# Mutations in a minibinder against CheD

The target was CheD, a probable chemoreceptor glutamine deamidase from bacteria.

Target sequence: MKRVVGVADMAISNKPEEVLITYSLGSCIAVIIYDPYVKAGGMLHYMLPESSMDKEKARKNPSMFADSGISSLFKQSYQLGARKENLIVKAVGGAQILDENGVFNIGKRNYLAMRKIFWRNNVMVTAEHVGGSVNRTVRLEMSTGRVFVKISGLGEIEL

Starting binder, 92 residues: NAKEEFIFDILSTLLKYLLKQGKEFGMSKEEVKKYFKQMVKEFGGYFEENGDYYGRYYKKARKYFLSKLNDEDEEFEFFIDDDDDDKKKKKK

The two are predicted to dock like this:
Amino acid sequence: MKRVVGVADMAISNKPEEVLITYSLGSCIAVIIYDPYVKAGGMLHYMLPESSMDKEKARKNPSMFADSGISSLFKQSYQLGARKENLIVKAVGGAQILDENGVFNIGKRNYLAMRKIFWRNNVMVTAEHVGGSVNRTVRLEMSTGRVFVKISGLGEIEL
Amino acid sequence: NAKEEFIFDILSTLLKYLLKQGKEFGMSKEEVKKYFKQMVKEFGGYFEENGDYYGRYYKKARKYFLSKLNDEDEEFEFFIDDDDDDKKKKKK
Repeated sequence: MKRVVGVADMAISNKPEEVLITYSLGSCIAVIIYDPYVKAGGMLHYMLPESSMDKEKARKNPSMFADSGISSLFKQSYQLGARKENLIVKAVGGAQILDENGVFNIGKRNYLAMRKIFWRNNVMVTAEHVGGSVNRTVRLEMSTGRVFVKISGLGEIEL
Repeated sequence: NAKEEFIFDILSTLLKYLLKQGKEFGMSKEEVKKYFKQMVKEFGGYFEENGDYYGRYYKKARKYFLSKLNDEDEEFEFFIDDDDDDKKKKKK
């Protein structure tokens, strides 16, 4: 059963029949986490790098920003029994779209924000498909923890 | 309603970010509007897949924000919230 994760949103699951999927990743980043021992995990689709830009929006919807969204994603997985040391972490997105002169660099800023957060928290990202100028669709199979990325014109790969 | 507010929050937050970054790099409002339109199109694919309710609210919100960007006096009224200091500063 597909469960769609939208822009500025997240899903947490421990139901093996569920597949978490997010479409049309451009400059946004999907962070995928999975604990294979309790078969719990989630997917976050955040759109901007720092909650300091708008603290009120971050409080109302933490998933808008990398820092507040990643914190919320991990904390909610712990409520389902996941443990930080067991979480496998993967990331997809962060393309440079609509910014040929590199003025906004939103995809790059989103990626660097994620790397800083994980570095500060001693979290290793085990696989990535990031950057470039392509749109991506990514899904997480809750039954197996397998992550697949669909790239227009290149088909699907497993991370 | 909650769905409309959610989509408005996403688009208003994006626009705030683009205006702030554009100002720092000396971009015109027209250049910011161009990037906003394209990023809103990026989000549109997601909302289309989530069904009619989000799709209709998304299209309504997009139309509203693009129309406000075309009106020099009204672009700051996107943030008509008595608790939003940024709106009040920009209006003054």

The site on CheD included a hydrophobic stretch (V7, M47, L48, M64), neighboring charges (D54, K57, K60), a loop carrying Y23 and S27, and a patch running from L98 through F104 and I106 to R109. The binder faced it mainly with its first two helices.

All structures and outcomes here were computed, and none was confirmed by experiment. Each variant was made from the baseline, the best design up to that point, and compared with it. Mutated positions always belong to the binder.

## D9->N/I10->F/K16->I

All three positions lay in helix 1. D9 touched target K57 and formed a salt bridge with K60, I10 packed against target V7, A8 and M47, and K16 paired with target D54. The modelled interface deteriorated sharply, and no reliable pose emerged. Losing two charge pairs or crowding the hydrophobic stretch with a ring could each have been responsible.

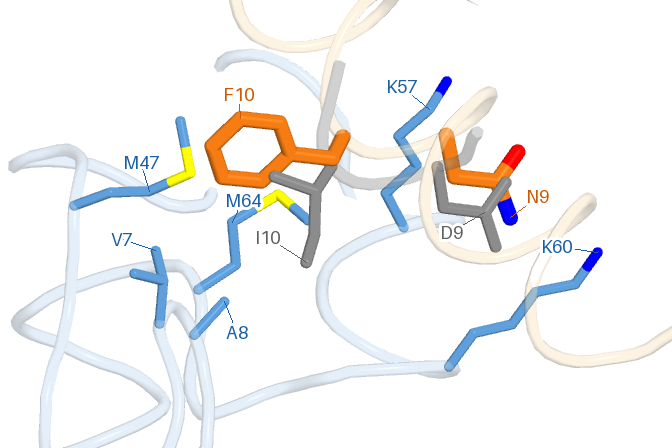
I10->F and D9->N near target V7, M47, K57 and K60, with old side chains in gray, new ones in orange and target residues in blue. Only one of the repeated predictions is pictured each time, with dashes for its possible hydrogen bonds; a bond that most other predictions lack is treated as absent in the text.

## Y17->F/F25->V/E49->R

Y17 rested on target L48, P49, M53 and I106 and hydrogen-bonded to R109, while F25 touched target V103 and E49 touched target Y23. The combination was predicted to be neutral. F17 kept most of the packing without the hydrogen bond, V25 only grazed target V103, and R49 still reached target Y23. The tyrosine hydroxyl therefore seemed dispensable.

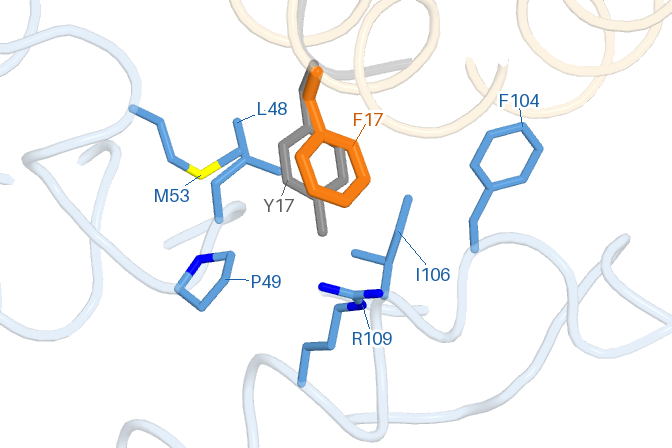
Y17->F among target L48, P49, M53, I106 and R109.

## D9->A

This mutation removed the carboxylate that lay against target K57 and paired with K60. It was predicted to be deleterious, and the binder could no longer be placed with confidence. As a lone mutation, it showed that the aspartate mattered in the starting design, probably by complementing the two lysines.

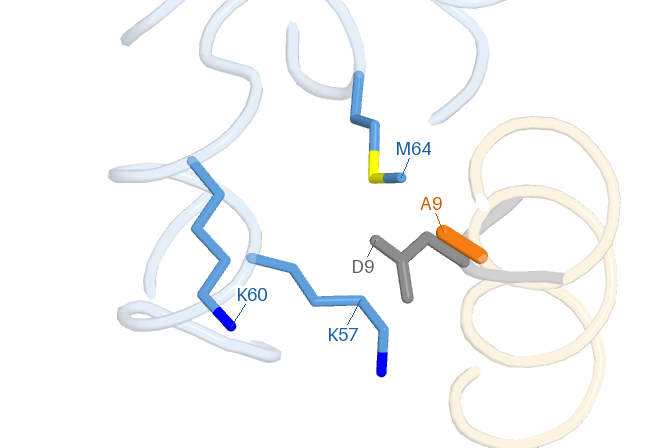
D9->A beside target K57, K60 and M64.

## F6->N/M27->D

F6 in helix 1 only brushed target V7, A8 and N61, and M27, in a binder loop, packed against target V103 and F104. The modelled interface was essentially unchanged. N6 hydrogen-bonded to target N61, while D27 made no lasting contact. Either both changes mattered little or they offset each other.

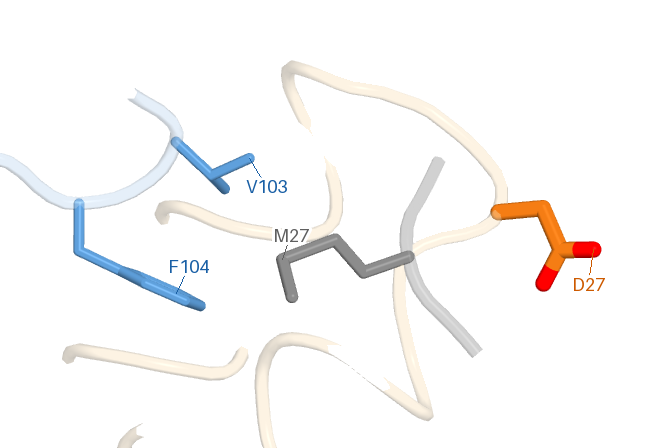
M27->D near target V103 and F104.

## I10->F/Y17->F/N50->G

I10 lay on target V7, A8 and M47, Y17 spanned target L48 to R109, and N50 scarcely reached target V4. These mutations were expected to hurt badly, and they left no dependable pose. Since Y17->F had been tolerated earlier, suspicion fell on the ring at position 10, although glycine could also have loosened helix 2.

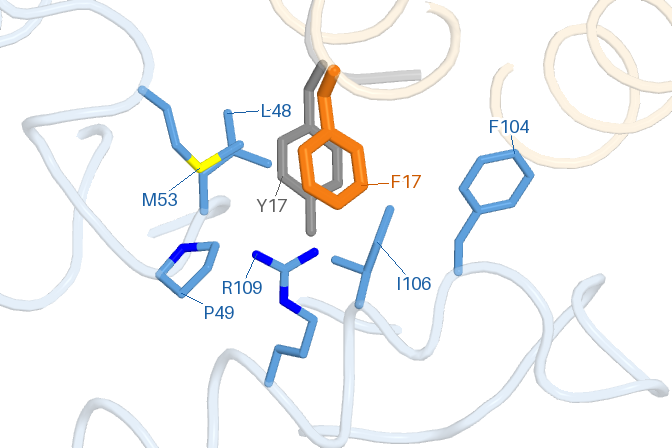
Y17->F with target L48, P49, M53, F104, I106 and R109.

## D9->L/I10->V/F43->T

Here the residues replaced were D9, paired with target K60, I10 on the hydrophobic stretch, and F43 of helix 2, which packed against target V7, C28 and M47. The modelled interface deteriorated greatly, with no trustworthy placement. The variant gave up a charge and shrank two neighboring hydrophobic contacts, so no single cause could be assigned.

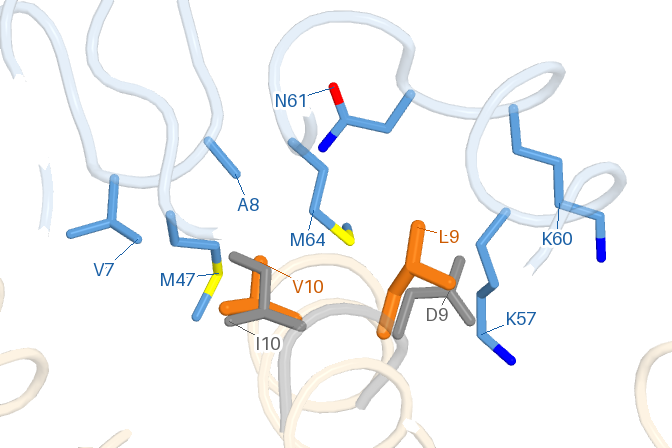
I10->V and D9->L facing target V7, M47, K57, K60 and M64.

## S12->D

S12 in helix 1 barely reached target K57. Its replacement was predicted to be neutral. D12 formed a salt bridge with that lysine, but binder K16 now also sat close to it. Repulsion between the lysines may have cancelled the gain, and exposed salt bridges often contribute little anyway.

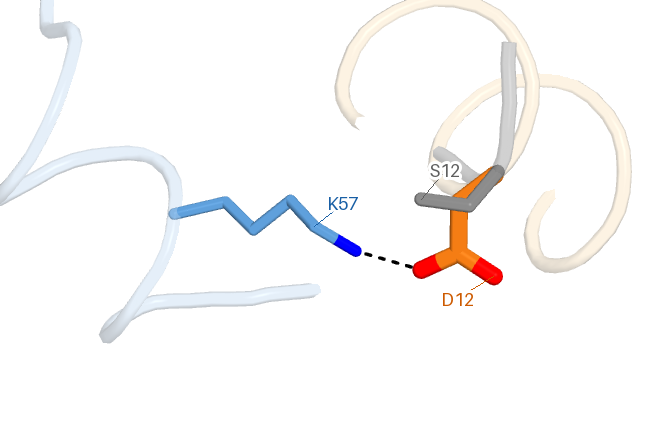
S12->D next to target K57.

## Y17->A/Y35->W/F43->Y

Three aromatic residues changed: Y17 on target L48, P49, M53 and I106, Y35 on target L98, D99 and F104, and F43 on target V7, C28 and M47. The set was predicted to be strongly deleterious and gave no convincing pose. Removing the ring at 17 was a plausible cause, but so were extra bulk at 35 and a hydroxyl in the nonpolar surroundings of 43.

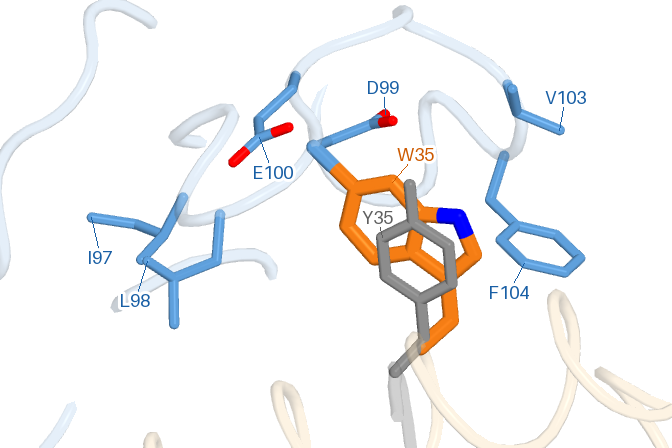
Y35->W near target L98, D99, V103 and F104.

## E49->M

E49 in helix 2 touched target Y23. The modelled interface held level with methionine there. M49 had no persistent target contact, which suggested, as E49->R had, that this position contributed little.

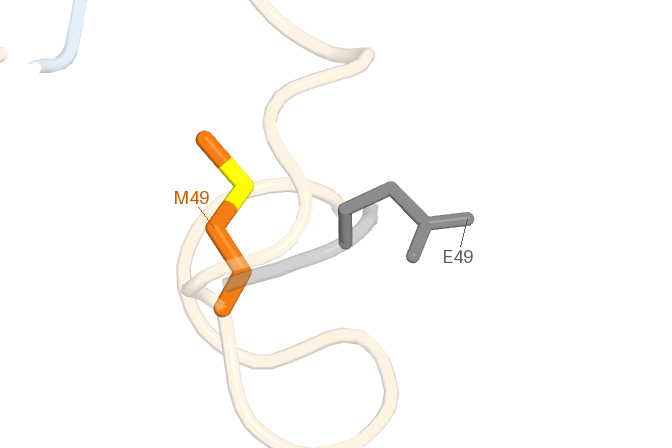
E49->M, with the old binder laid onto the new pose and no target residue close enough to be drawn.

## I10->Y/L18->I

I10 contacted target V7, A8 and M47, and L18 leaned on target F104. The pair was expected to hurt severely, and the pose became uncertain. An aromatic residue at 10 had again accompanied a large loss, consistent with limited room, although L18->I was never tested separately.

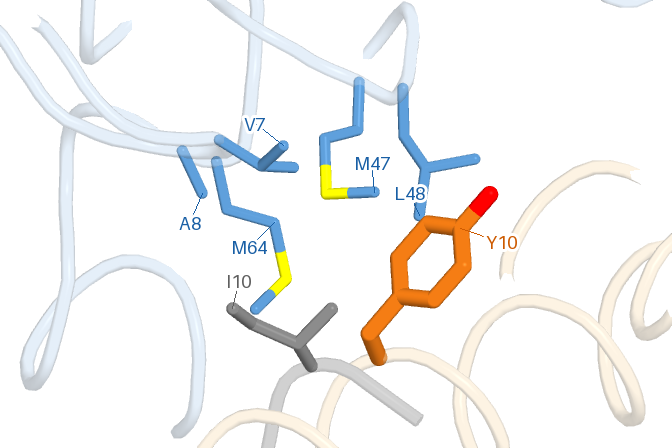
I10->Y against target V7, A8, M47, L48 and M64.

## F6->Y/Q21->L

F6 made only glancing contact with target V7, A8 and N61, while Q21 packed against target F104 and hydrogen-bonded to R109. The modelled interface improved, and this variant became the baseline.

Y6 packed against target V7 and hydrogen-bonded to its backbone. L21 lay against target F104 and R109, and binder L18 reached target I106. Both Q21's and Y17's hydrogen bonds to target R109 disappeared, suggesting that nonpolar packing served this patch adequately. The gain could not be divided between the two mutations.

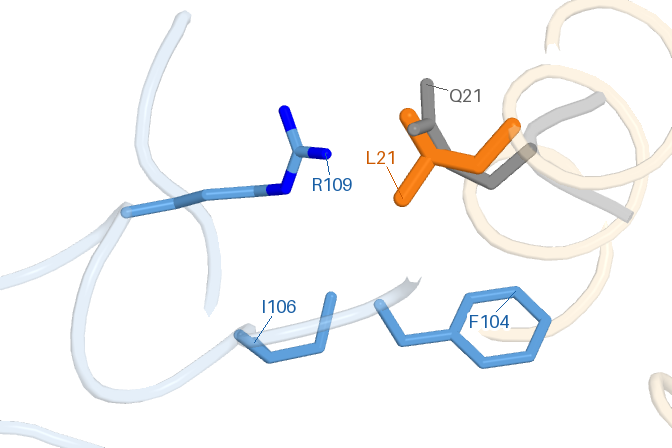
Q21->L beside target F104, I106 and R109.

## Y6->I/Y17->L

Y6 held the backbone hydrogen bond to target V7, and Y17 covered target L48, P49, M53 and I106. Replacing both was predicted to be highly deleterious, with no credible pose. Position 6 had earlier accepted asparagine, so the loss of the ring at 17 was the likelier cause. That reading fitted the alanine and phenylalanine variants there, but remained an inference.

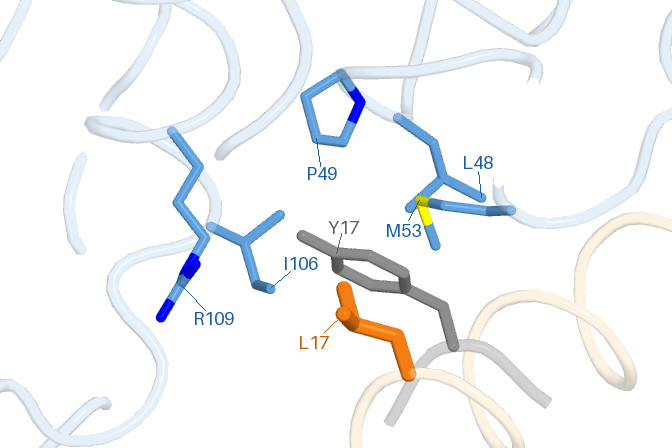
Y17->L among target L48, P49, M53, I106 and R109.

## M39->Y

M39 in helix 2 packed only against target I106. This single mutation was predicted to be beneficial and was carried into the baseline.

Y39 packed against target D99, F104 and I106, and hydrogen-bonded to D99 and to the backbone of N105 and I106. Binder L18 and Y35 lost contact with target I106, while binder F25 gained F104. Tyrosine probably suited this spot because its ring could cover nonpolar surface while its hydroxyl met the loop's polar groups.

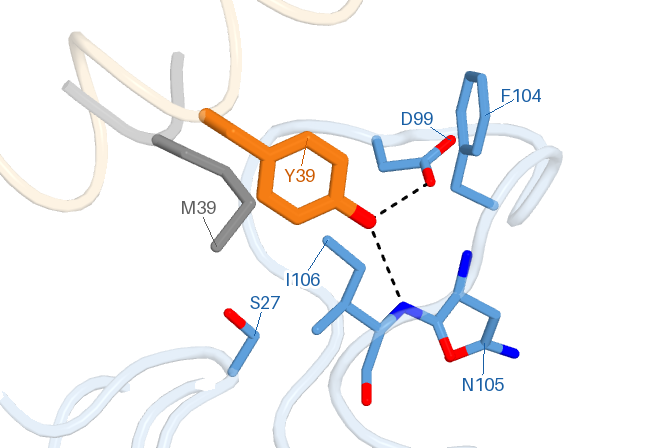
M39->Y with target S27, D99, F104, N105 and I106.

## G44->K

G44 in helix 2 had no stable contact with CheD. The mutation was predicted to be neutral. K44 did not engage the target either, and the small shifts in neighboring contacts apparently made no net difference.

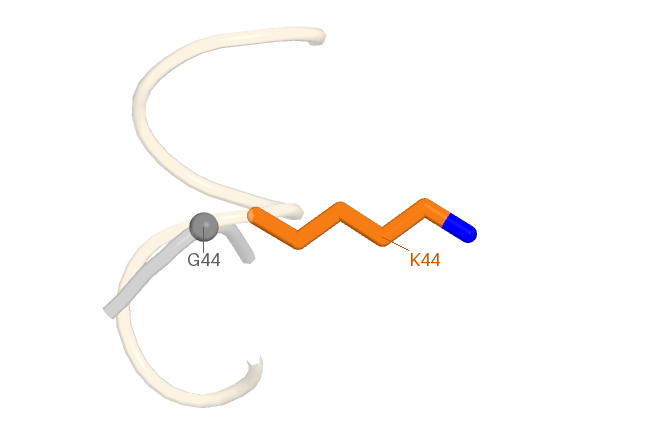
G44->K, with no target residue near enough to be drawn.

## M27->A/K87->F

M27 touched target F104, whereas K87 in helix 3 was not part of the interface. The pair was expected neither to help nor to hurt. A27 still reached target F104, and F87 made no steady contact. Together with M27->D, this suggested that a long side chain at 27 was unnecessary.

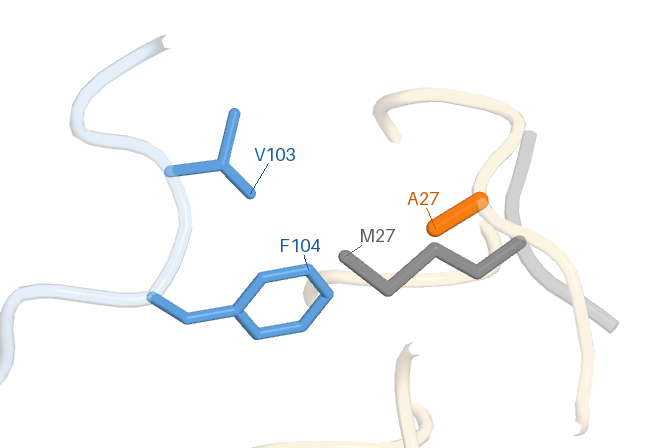
M27->A near target V103 and F104.

## T13->V/Y46->S

T13 sat among target M53, K57, M64 and F65, and Y46 lay on target G6, V7 and Y23. The modelled interface stayed about the same. V13 kept the threonine's partners, and S46 hydrogen-bonded to the backbone of target Y23. Binder E5 and D9 regained salt bridges to target K60 that the baseline had lacked. A gain from valine could have masked a cost from serine, but neither mutation was kept.

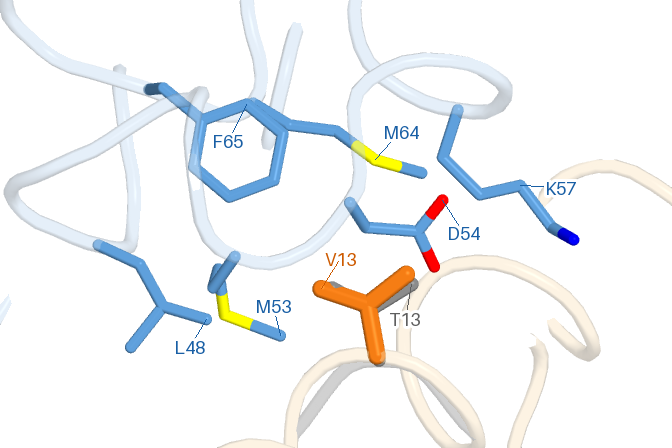
T13->V surrounded by target L48, M53, K57, M64 and F65.

## I10->L/T13->V/E42->D

I10 packed against target V7 and M47, and T13 against target M53, K57, M64 and F65. E42 touched target G26 and I97 and hydrogen-bonded to the side chain and backbone of S27. The three mutations were expected to help and entered the baseline together.

L10 additionally reached target M64, and V13 added target L48. The shorter D42 kept both hydrogen bonds and packed against target S27, and the salt bridges to target K60 returned here too. A closer aliphatic fit along helix 1 was a plausible explanation, though no mutation was isolated and T13->V had already appeared in a neutral variant.

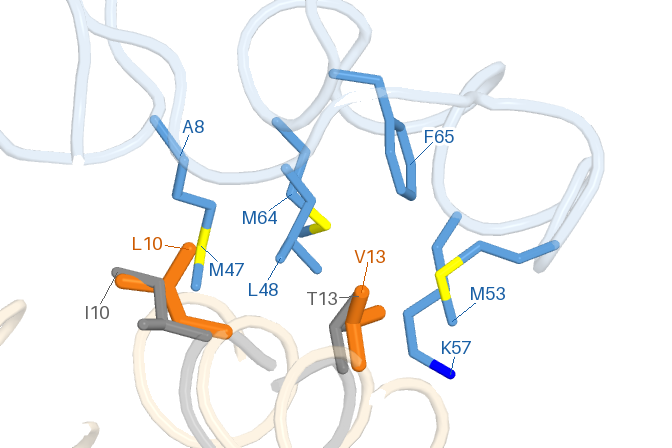
T13->V and I10->L against target M47, L48, M53, M64 and F65.

## E31->Q

E31 in helix 2 made no sustained contact with the target. Removing its charge was predicted to be neutral. Q31 likewise stayed out of the interface, and the baseline was retained.

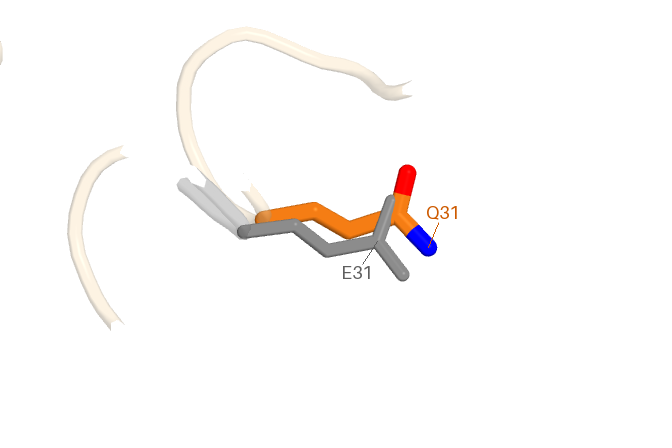
E31->Q, with no target residue within drawing range.

## The final design

The best design carried F6->Y/I10->L/T13->V/Q21->L/M39->Y/E42->D. Its modelled interface was confident and much improved over the start.

Final sequence: NAKEEYIFDLLSVLLKYLLKLGKEFGMSKEEVKKYFKQYVKDFGGYFEENGDYYGRYYKKARKYFLSKLNDEDEEFEFFIDDDDDDKKKKKK

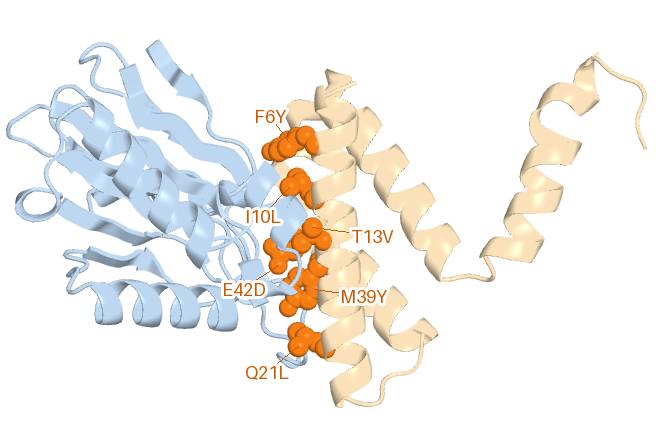
The final complex, with the target in pale blue, the binder in pale orange and side chains that differ from the start as orange spheres.

## What the predictions favored against CheD

On binder helix 1, the predictions favored aspartate at 9 near target K57 and K60, medium aliphatic side chains at 10 and 13 against target M47, L48 and M64, and an aromatic ring at 17 over target L48, M53 and I106. Tyrosine at 6, bonding to the backbone of target V7, and leucine at 21, on target F104, were favored as a pair.

On helix 2, the clearest preference was tyrosine at 39, which combined packing and hydrogen bonds between target D99 and I106. Aspartate at 42 fitted target S27, and phenylalanine at 43, on target C28 and M47, was present in every design with a confident pose. Binder positions 12, 27, 31, 44, 49 and 87 tolerated the changes tried.

The predictions argued against removing the acid at 9. On weaker evidence, drawn only from combined mutations, they also argued against an aromatic residue at 10, losing the ring at 17, and replacing F43.